The target surface in this case was a patch of mixed character, built from helices, strands and loops, where oily and aromatic side chains lay among many charged ones. It belongs to a P-loop containing nucleoside triphosphate hydrolase protein from Pentapetalae, a member of a family that typically binds nucleotides such as ATP. The binder was a minibinder of 63 residues. Nothing was measured at the bench: structures and binding outcomes alike were computed predictions.

Target sequence: MIAVIVAMKGHPGTGKSTIAEAIATSLRCPLLDKDDIRDATLSLSSATSTSALNDLSYDALWRIAATQIRLGLSVVLDSPLSRRHHLDRILTIAGNHSVFIVECRPSDLDEWRRRLERRGAEEGGGHKPATWQDLERLLEVYGGCSEYDVGEVPRLVVDTTGPGGIHGVLSSVMEFIDLHRARAHAHHQQL

Starting binder sequence: MSRLELYFMVNQIMIEANKQGMSPKVFRLLNRLSATALQVDPKDYDKFRKTIYKTARKLGIKI

Co-folded model of the target and the binder:
């Protein structure tokens, strides 16, 4: 099968990391987590702006992802994908390889709040929102910038706050990936 | 009514539209509605809510 990029998309506390791990496990491919990189930069916070460290973290993510694709490895990218230029950069890295988006959108406010606050208590501090109030401030700053059009890029929208839980969503996620990998493989053979 | 309530209404539409395999054109509209929900002025909440319901009806989606 041709190597692909699976890009997660969604706000904190929406189930992205759990789904990303399941996808990477099923594909037996690398999982690259933007927050692993950003957390490693915390000791630089007094010397460098928050925005510069965030940009550095994305740049490192892009460079590592490009290496995987060049080596013929699929990769799962776990980030909020909050800006259109993030998607544009992924499309550039992919070149002729396919990109698939798995987007986590909550439908249950109380469950989203519970997940965010549980995650904050378990992981401690860092640069990520740890409280519902932090998330609300983040959404206000974003002002809808994460709601961009993804065009023709295959995108699955899932709700992990619903009654079906992670198990039901994982089946749909893997069916989506298998279908679109098969389509991409068929298209590639026509070239 | 709050921006998050409007956002969640659009999320419900988007989740269902995606399950049904609706076109990229539909998703361009839904993404615009979602962005608007996060920015809408409180004085326009009722008008925008009606727009969300109208969109759902046009797509055959119950919310």
């Amino acid at each position: 099968m041709i190597a692909v990029i699976v890009a997660m998309k969604g706000h904190p506390g929406t189930g992205k990391s759990t789904i990303a791990e399941a996808i990477a496990t099923s594909l037996r491919c690398p999982l690259l987590d933007k927050d692993d990189i950003r957390d490693a930069t915390l000791s630089l916070s007094s010397a460098t702006s928050t925005s510069a460290l965030n940009d550095l973290s994305y740049d490192a993510l892009w460079r590592i992802a490009a290496t995987q694709i060049r080596l013929g490895l699929s990769v799962v990218l776990d980030s909020p994908l909050s800006r259109r230029h993030h998607l544009d950069r992924i499309l550039t890295i992919a070149g002729n390889h396919s990109v698939f988006i798995v987007e986590c959108r909550p439908s249950d406010l109380d469950e989203w709040r519970r997940r965010l606050e549980r995650r904050g208590a378990e992981e401690g501090g860092g640069h990520k929102p740890a409280t519902w109030q932090d998330l609300e401030r983040l959404l206000e700053v974003y002002g809808g910038c994460s709601e961009y059009d993804v065009g023709e890029v295959p995108r699955l929208v899932v709700d992990t706050t619903g009654p079906g839980g992670i198990h039901g969503v994982l089946s749909s996620v893997m069916e989506f990936i298998d279908l679109h990998r098969a389509r991409a493989h068929a298209h590639h053979q026509q070239l | 009514m709050s921006r998050l309530e409007l956002y969640f209404m659009v999320n419900q539409i988007m989740i269902e539209a995606n399950k049904q395999g609706m076109s990229p054109k539909v998703f361009r509209l839904l993404n615009r509605l979602s962005a608007t929900a996060l920015q809408v002025d409180p004085k326009d909440y009722d008008k925008f809510r009606k727009t969300i319901y109208k969109t759902a009806r046009k797509l055959g989606i119950k919310i």

On the target, W112, W132, L135 and L139 offered oily ground, R105 and R155 carried positive charge, and E136, E140, E147, D149, E152 and D159 carried negative charge. Two binder helices covered this patch. From helix 1, L4 lay against W132, F8 reached the stretch from P106 to L109 and W112, and N11 hydrogen-bonded to R105. From helix 2, N31, S34 and L38 met the loop around E147, and Q39 bonded to the backbone of G143. This starting design was the first parent.

### Position 34: S to N

S34, on binder helix 2, hydrogen-bonded to target R105 and E147 and rested against E147. Were the binder to take on S to N at position 34, the predicted result would be a large loss of binding, so the parent was kept. In the model, N34 still touched E147 but made neither hydrogen bond. The larger amide side chain probably suited this polar spot less well than the small hydroxyl.

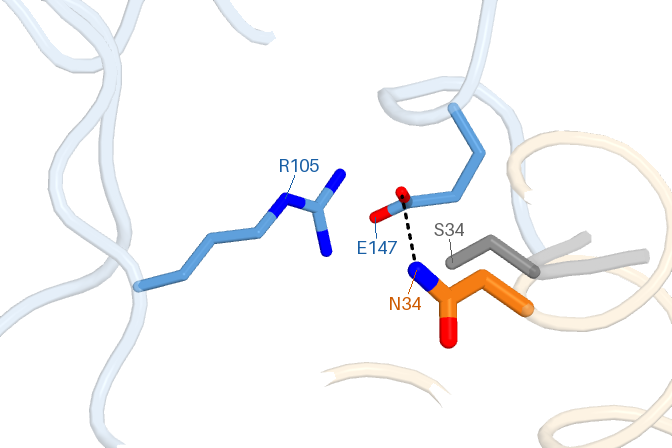
S to N at position 34, with target residues R105 and E147; the old side chain is gray, the new one orange and the target blue. Dashes in these pictures mark polar contacts in a single prediction; the description keeps to bonds found in a majority of the models.

### Positions 8 and 18: F to D and N to E

Both residues sat on helix 1. F8 covered target P106, S107, D108, L109 and W112, while the side chain of N18 hydrogen-bonded to the backbone of R155 and V157 and touched L156 and V157. Predicted binding with F to D at position 8 and N to E at position 18 worsened greatly, and the parent stood. Neither new side chain could be placed reliably, so no new contacts can be described. Putting acids where one residue had met oily L109 and W112, and the other L156 and V157, is a plausible cause, but the pair cannot be separated.

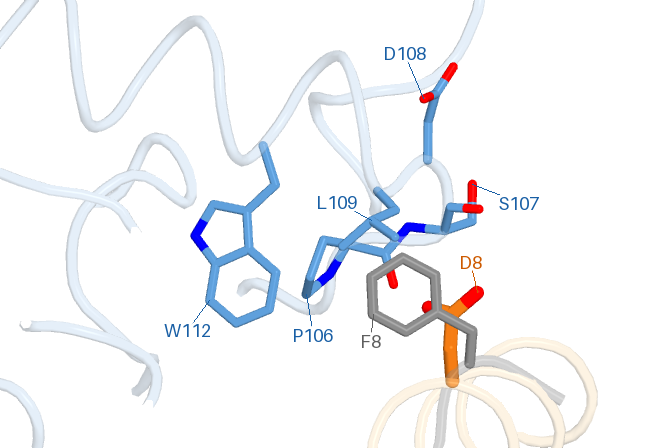
F to D at position 8, laid onto the earlier design's pose, near target residues P106, S107, D108, L109 and W112.

### Position 18: N to S

The parent still carried N18, with its hydrogen bonds to the backbone of target R155 and V157 and its contacts with L156 and V157. Predicted affinity with N to S at position 18: up. This candidate became the new parent. S18 kept the bond to the backbone of V157 and its contact with that residue, but gave up R155 and L156. Fewer contacts do not by themselves explain a gain; perhaps the smaller polar side chain simply fitted the strand better.

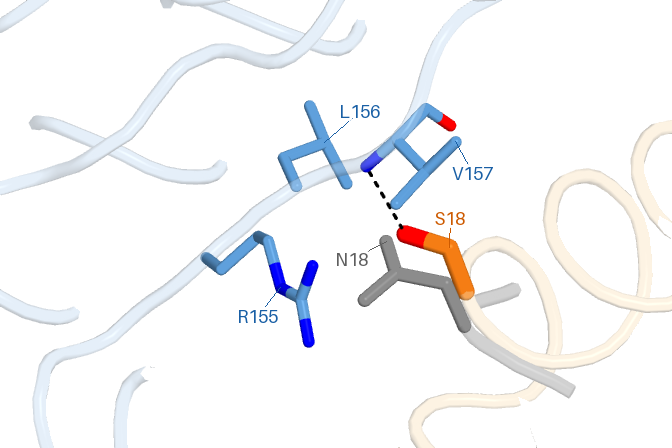
N to S at position 18, with target residues R155, L156 and V157.

### Positions 24 and 39: P to A and Q to A

These helix 2 residues both met target loops: P24 touched E152, and Q39 touched G143 and hydrogen-bonded to its backbone. Were the binder to take on P to A at position 24 and Q to A at position 39, the predicted result would be essentially no change in binding, and the parent was retained. A24 made only slight contact with G151 and E152, and A39 had no lasting contact. Both original contacts may have contributed little, though opposite effects could also have cancelled.

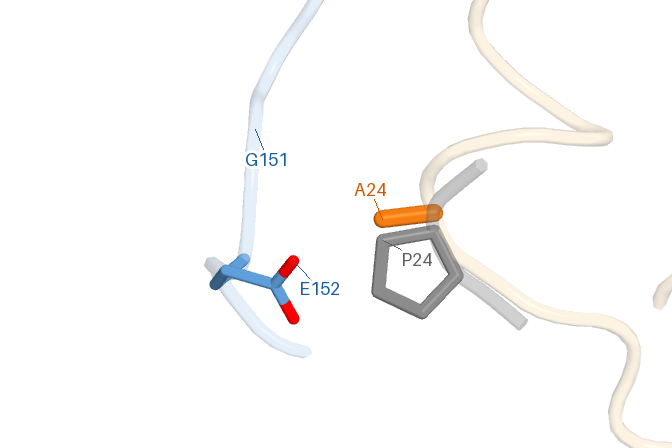
P to A at position 24, with target residues G151 and E152.

### Position 31: N to F

In the current parent, N31 on helix 2 lay against target E147 and hydrogen-bonded to R155. Predicted binding with N to F at position 31 worsened greatly, so this candidate was set aside. F31 spread across E147, Y148, D149, V150 and R155, a broader contact than before. The likely trouble was polarity: an aromatic ring cannot replace asparagine's hydrogen bond among these charged neighbors.

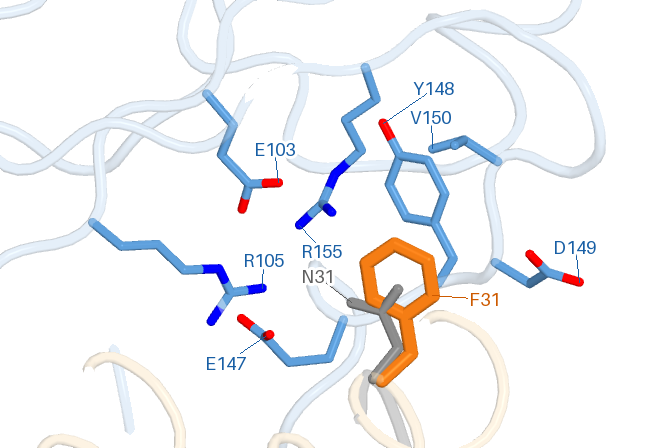
N to F at position 31, with target residues E103, R105, E147, Y148, D149, V150 and R155.

### Position 12: Q to R

Q12, on helix 1, made only passing contact with target S107. Predicted affinity with Q to R at position 12: flat, leaving the parent in place. R12 settled against S107 and hydrogen-bonded to its backbone, while L4 gained contact with L109 and I15 with S107. The added contacts did not translate into a predicted gain, and the model does not show why.

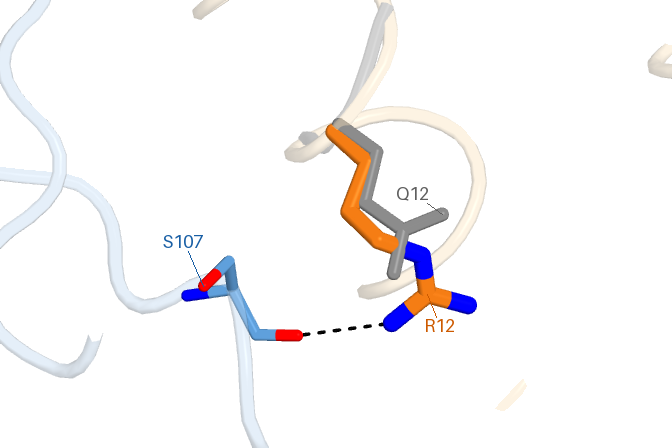
Q to R at position 12, with target residue S107.

### Position 15: I to W

I15, on helix 1, rested against target D159. Were the binder to take on I to W at position 15, the predicted result would be a large loss of binding; the parent remained unchanged. W15 reached both V158 and D159, and N31 gained hydrogen bonds to the backbone of E147 and Y148. Since contacts increased, the cause was probably the bulk of the indole, which may have been too large for this site.

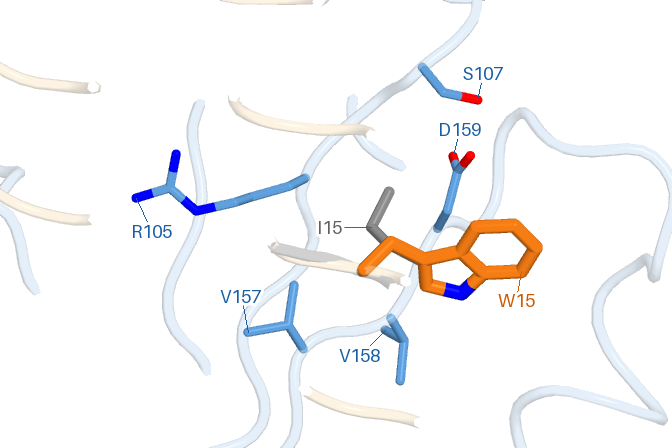
I to W at position 15, with target residues R105, S107, V157, V158 and D159.

### Position 14: M to D

M14, on helix 1, lay against target R105. Predicted binding with M to D at position 14 worsened greatly, and the parent was not replaced. D14 stayed against R105 and formed salt bridges with R105 and R155. Elsewhere, N31 lost its hydrogen bond to R155 and S34 its bond to E147. Opposite charges would ordinarily be expected to help here, so the contacts leave the size of the loss unexplained.

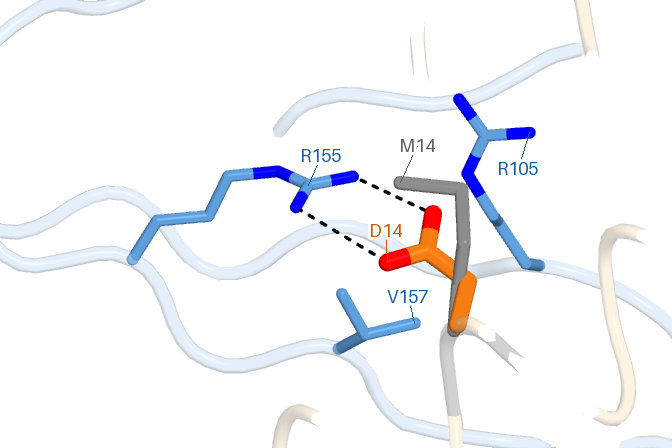
M to D at position 14, with target residues R105, R155 and V157.

### Position 4: L to M

L4, near the start of helix 1, rested on target W132. Predicted affinity with L to M at position 4: flat, so the parent was carried on. M4 touched W112, W132 and L139, and Y7 also gained contact with W112. Both side chains are oily and similar in size, which probably made them interchangeable on this ground.

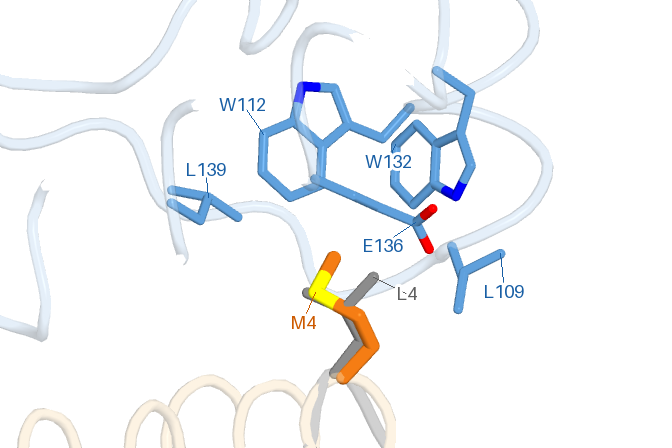
L to M at position 4, with target residues L109, W112, W132, E136 and L139.

### Positions 8 and 14: F to V and M to H

On helix 1, F8 still covered target P106, S107, D108, L109 and W112, and M14 still lay against R105. Were the binder to take on F to V at position 8 and M to H at position 14, the predicted result would be an improvement in binding, and this candidate became the parent. V8 kept all its neighbors except P106, and H14 remained on R105. R3 gained a salt bridge with E140, while N31 lost its bond to R155 and S34 its bond to E147. The new salt bridge may have helped, but neither mutation can be credited alone.

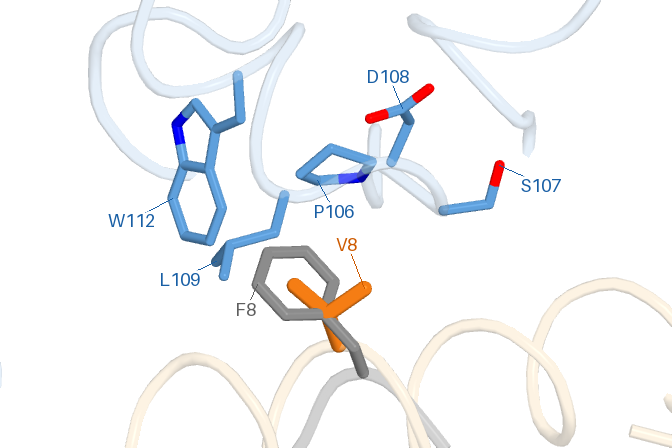
F to V at position 8, with target residues P106, S107, D108, L109 and W112.

### Positions 7 and 12: Y to F and Q to H

In the new parent, Y7 touched target H11, W112 and E147 and hydrogen-bonded to H11, R105 and E147. Q12, also on helix 1, touched S107 and bonded to its backbone. Predicted binding with Y to F at position 7 and Q to H at position 12 held, and the parent was kept. F7 retained H11 and W112 but no hydrogen bonds; H12 preserved both of Q12's interactions. The aromatic ring may therefore matter more than the hydroxyl at position 7, though the paired change leaves doubt.

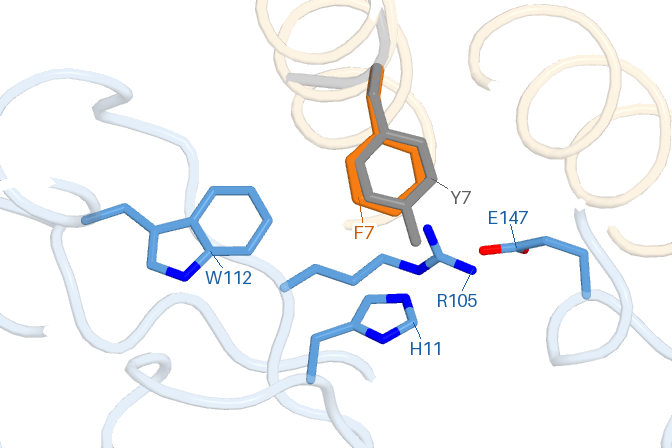
Y to F at position 7, with target residues H11, R105, W112 and E147.

### Positions 12 and 38: Q to K and L to Y

Q12 again held target S107 and its backbone, while L38 on helix 2 touched L139. Predicted affinity with Q to K at position 12 and L to Y at position 38: flat. The parent did not change. K12 kept only its contact with S107. Y38 hydrogen-bonded to H11, S146 and E147 and touched a wider area that included L139, Y142 and G143. Y7, however, lost its bonds to R105 and E147, which may have offset the gains.

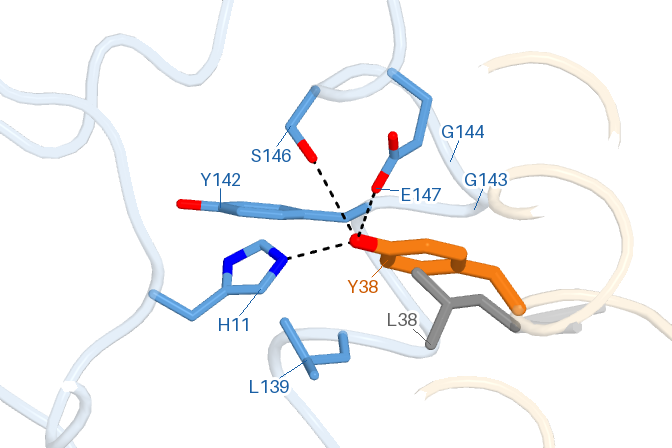
L to Y at position 38, with target residues H11, L139, Y142, G143, G144, S146 and E147.

### Position 39: Q to R

Q39, on helix 2, touched target G143 and hydrogen-bonded to its backbone. Were the binder to take on Q to R at position 39, the predicted result would be no real change in binding, and the parent stayed. R39 made the same interactions, while L38 lost L139. The preserved polar contact probably explains the similar result.

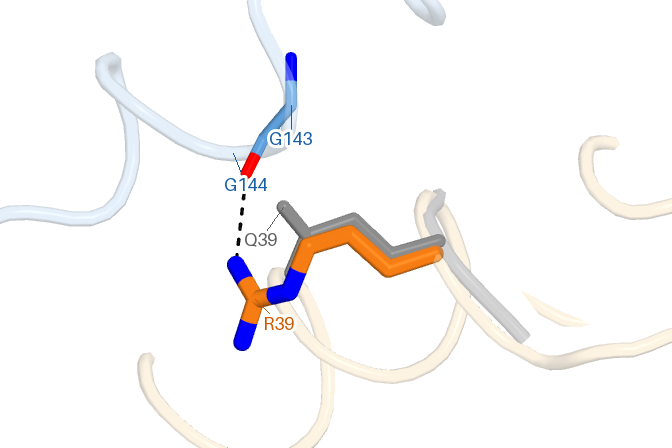
Q to R at position 39, with target residues G143 and G144.

### Positions 14 and 31: H to M and N to D

H14, on helix 1, lay against target R105. N31, on helix 2, touched E147 and hydrogen-bonded to the backbone of Y148. Predicted binding with H to M at position 14 and N to D at position 31 held, so the parent went forward unaltered. M14 stayed on R105. D31 formed a salt bridge with R155 but also sat near like-charged D149; that attraction and repulsion may have roughly balanced.

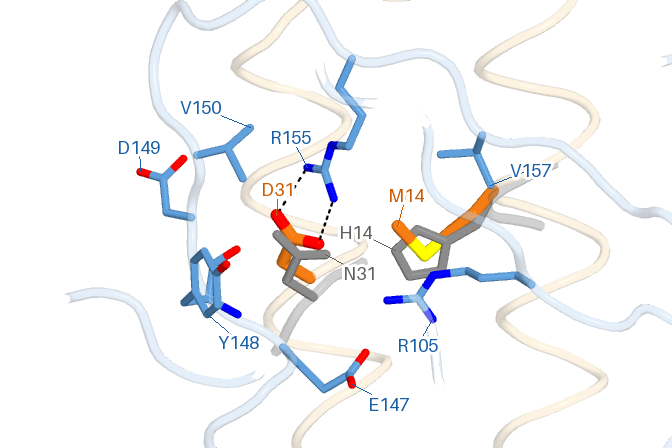
H to M at position 14 and N to D at position 31, with target residues R105, E147, Y148, D149, V150, R155 and V157.

### Position 18: S to I

S18, on helix 1, touched target V157 and hydrogen-bonded to its backbone. Predicted affinity with S to I at position 18: down, a plain loss, and the parent was retained. I18 still met V157, but without the hydrogen bond. Losing that polar interaction probably outweighed any benefit from a larger oily side chain.

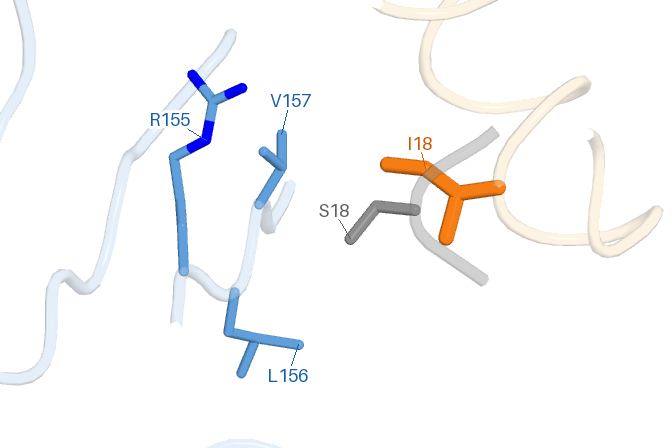
S to I at position 18, with target residues R155, L156 and V157.

### Positions 4 and 36: L to M and T to A

L4 touched target W132 and E136 from helix 1; T36, on helix 2, had no lasting target contact. Were the binder to take on L to M at position 4 and T to A at position 36, the predicted result would be little or no change in binding, and the parent held its place. M4 added W112 and L139, A36 remained out of contact, and Y7 lost its bond to R105. Methionine again appeared to be a close oily substitute for leucine.

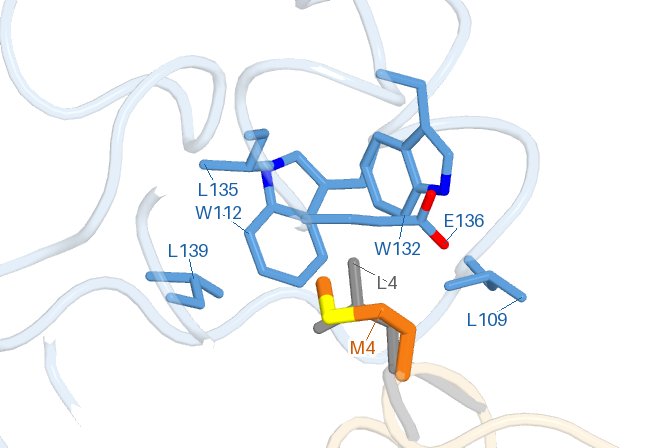
L to M at position 4, with target residues L109, W112, W132, L135, E136 and L139.

### Positions 5 and 15: E to R and I to T

Both residues were on helix 1: E5 touched target L109, and I15 touched S107 and D159. Predicted binding with E to R at position 5 and I to T at position 15 held, and the parent was kept. R5 stayed on L109, while T15 made only light contact around R105, V157, V158 and D159. The oily contact of I15 may have counted for little, unless R5 compensated for its loss.

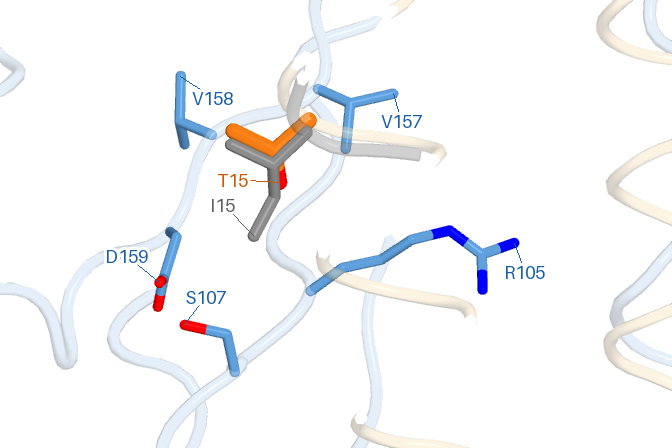
I to T at position 15, with target residues R105, S107, V157, V158 and D159.

### The final design

The overall best was the parent carrying V8, H14 and S18, predicted to bind far better than the starting design.

Final binder sequence: MSRLELYVMVNQIHIEASKQGMSPKVFRLLNRLSATALQVDPKDYDKFRKTIYKTARKLGIKI

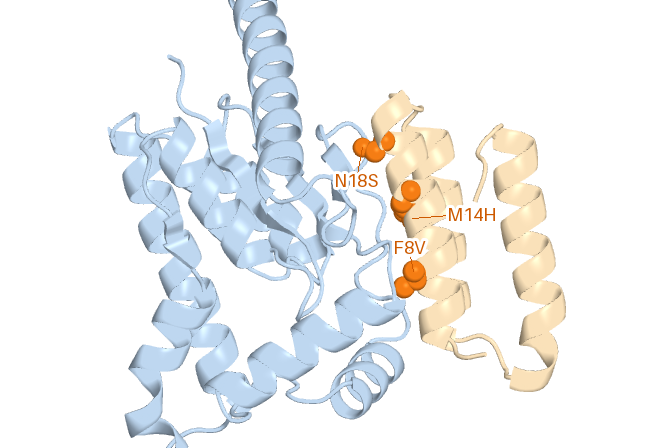
The whole final complex, with the target pale blue, the binder pale orange and the side chains that differ from the start shown as orange spheres.

### What this target wants from a binder

The predictions favor an oily helix 1 face toward W112 and W132. Position 4 accepted L or M. Position 8 suited V in combination with H14, while D failed there alongside E18. Position 7 seemed to need its aromatic ring more than its hydroxyl, although that was tested only in a pair.

Position 18 favored a small, polar side chain able to bond to the backbone of V157: S was preferred to N and to I. Position 15 suffered from the bulk of W, but tolerated T when R5 was also present. Opposite R105, position 14 accepted H or M in paired changes, whereas D was strongly disfavored despite its salt bridges.

On helix 2, the predictions favor a small S at position 34 and a polar side chain at position 31, where N served well, D was tolerated alongside M14, and F was strongly disfavored. Positions 12 and 39 were forgiving, and changes there are expected to matter less. N11, which hydrogen-bonded to R105 and the backbone of P106, was never varied, so its importance remains untested.

The broader lesson is to match size and polarity to each site before seeking more contact. F31 and W15 both touched more of the target, yet both were predicted to bind far worse.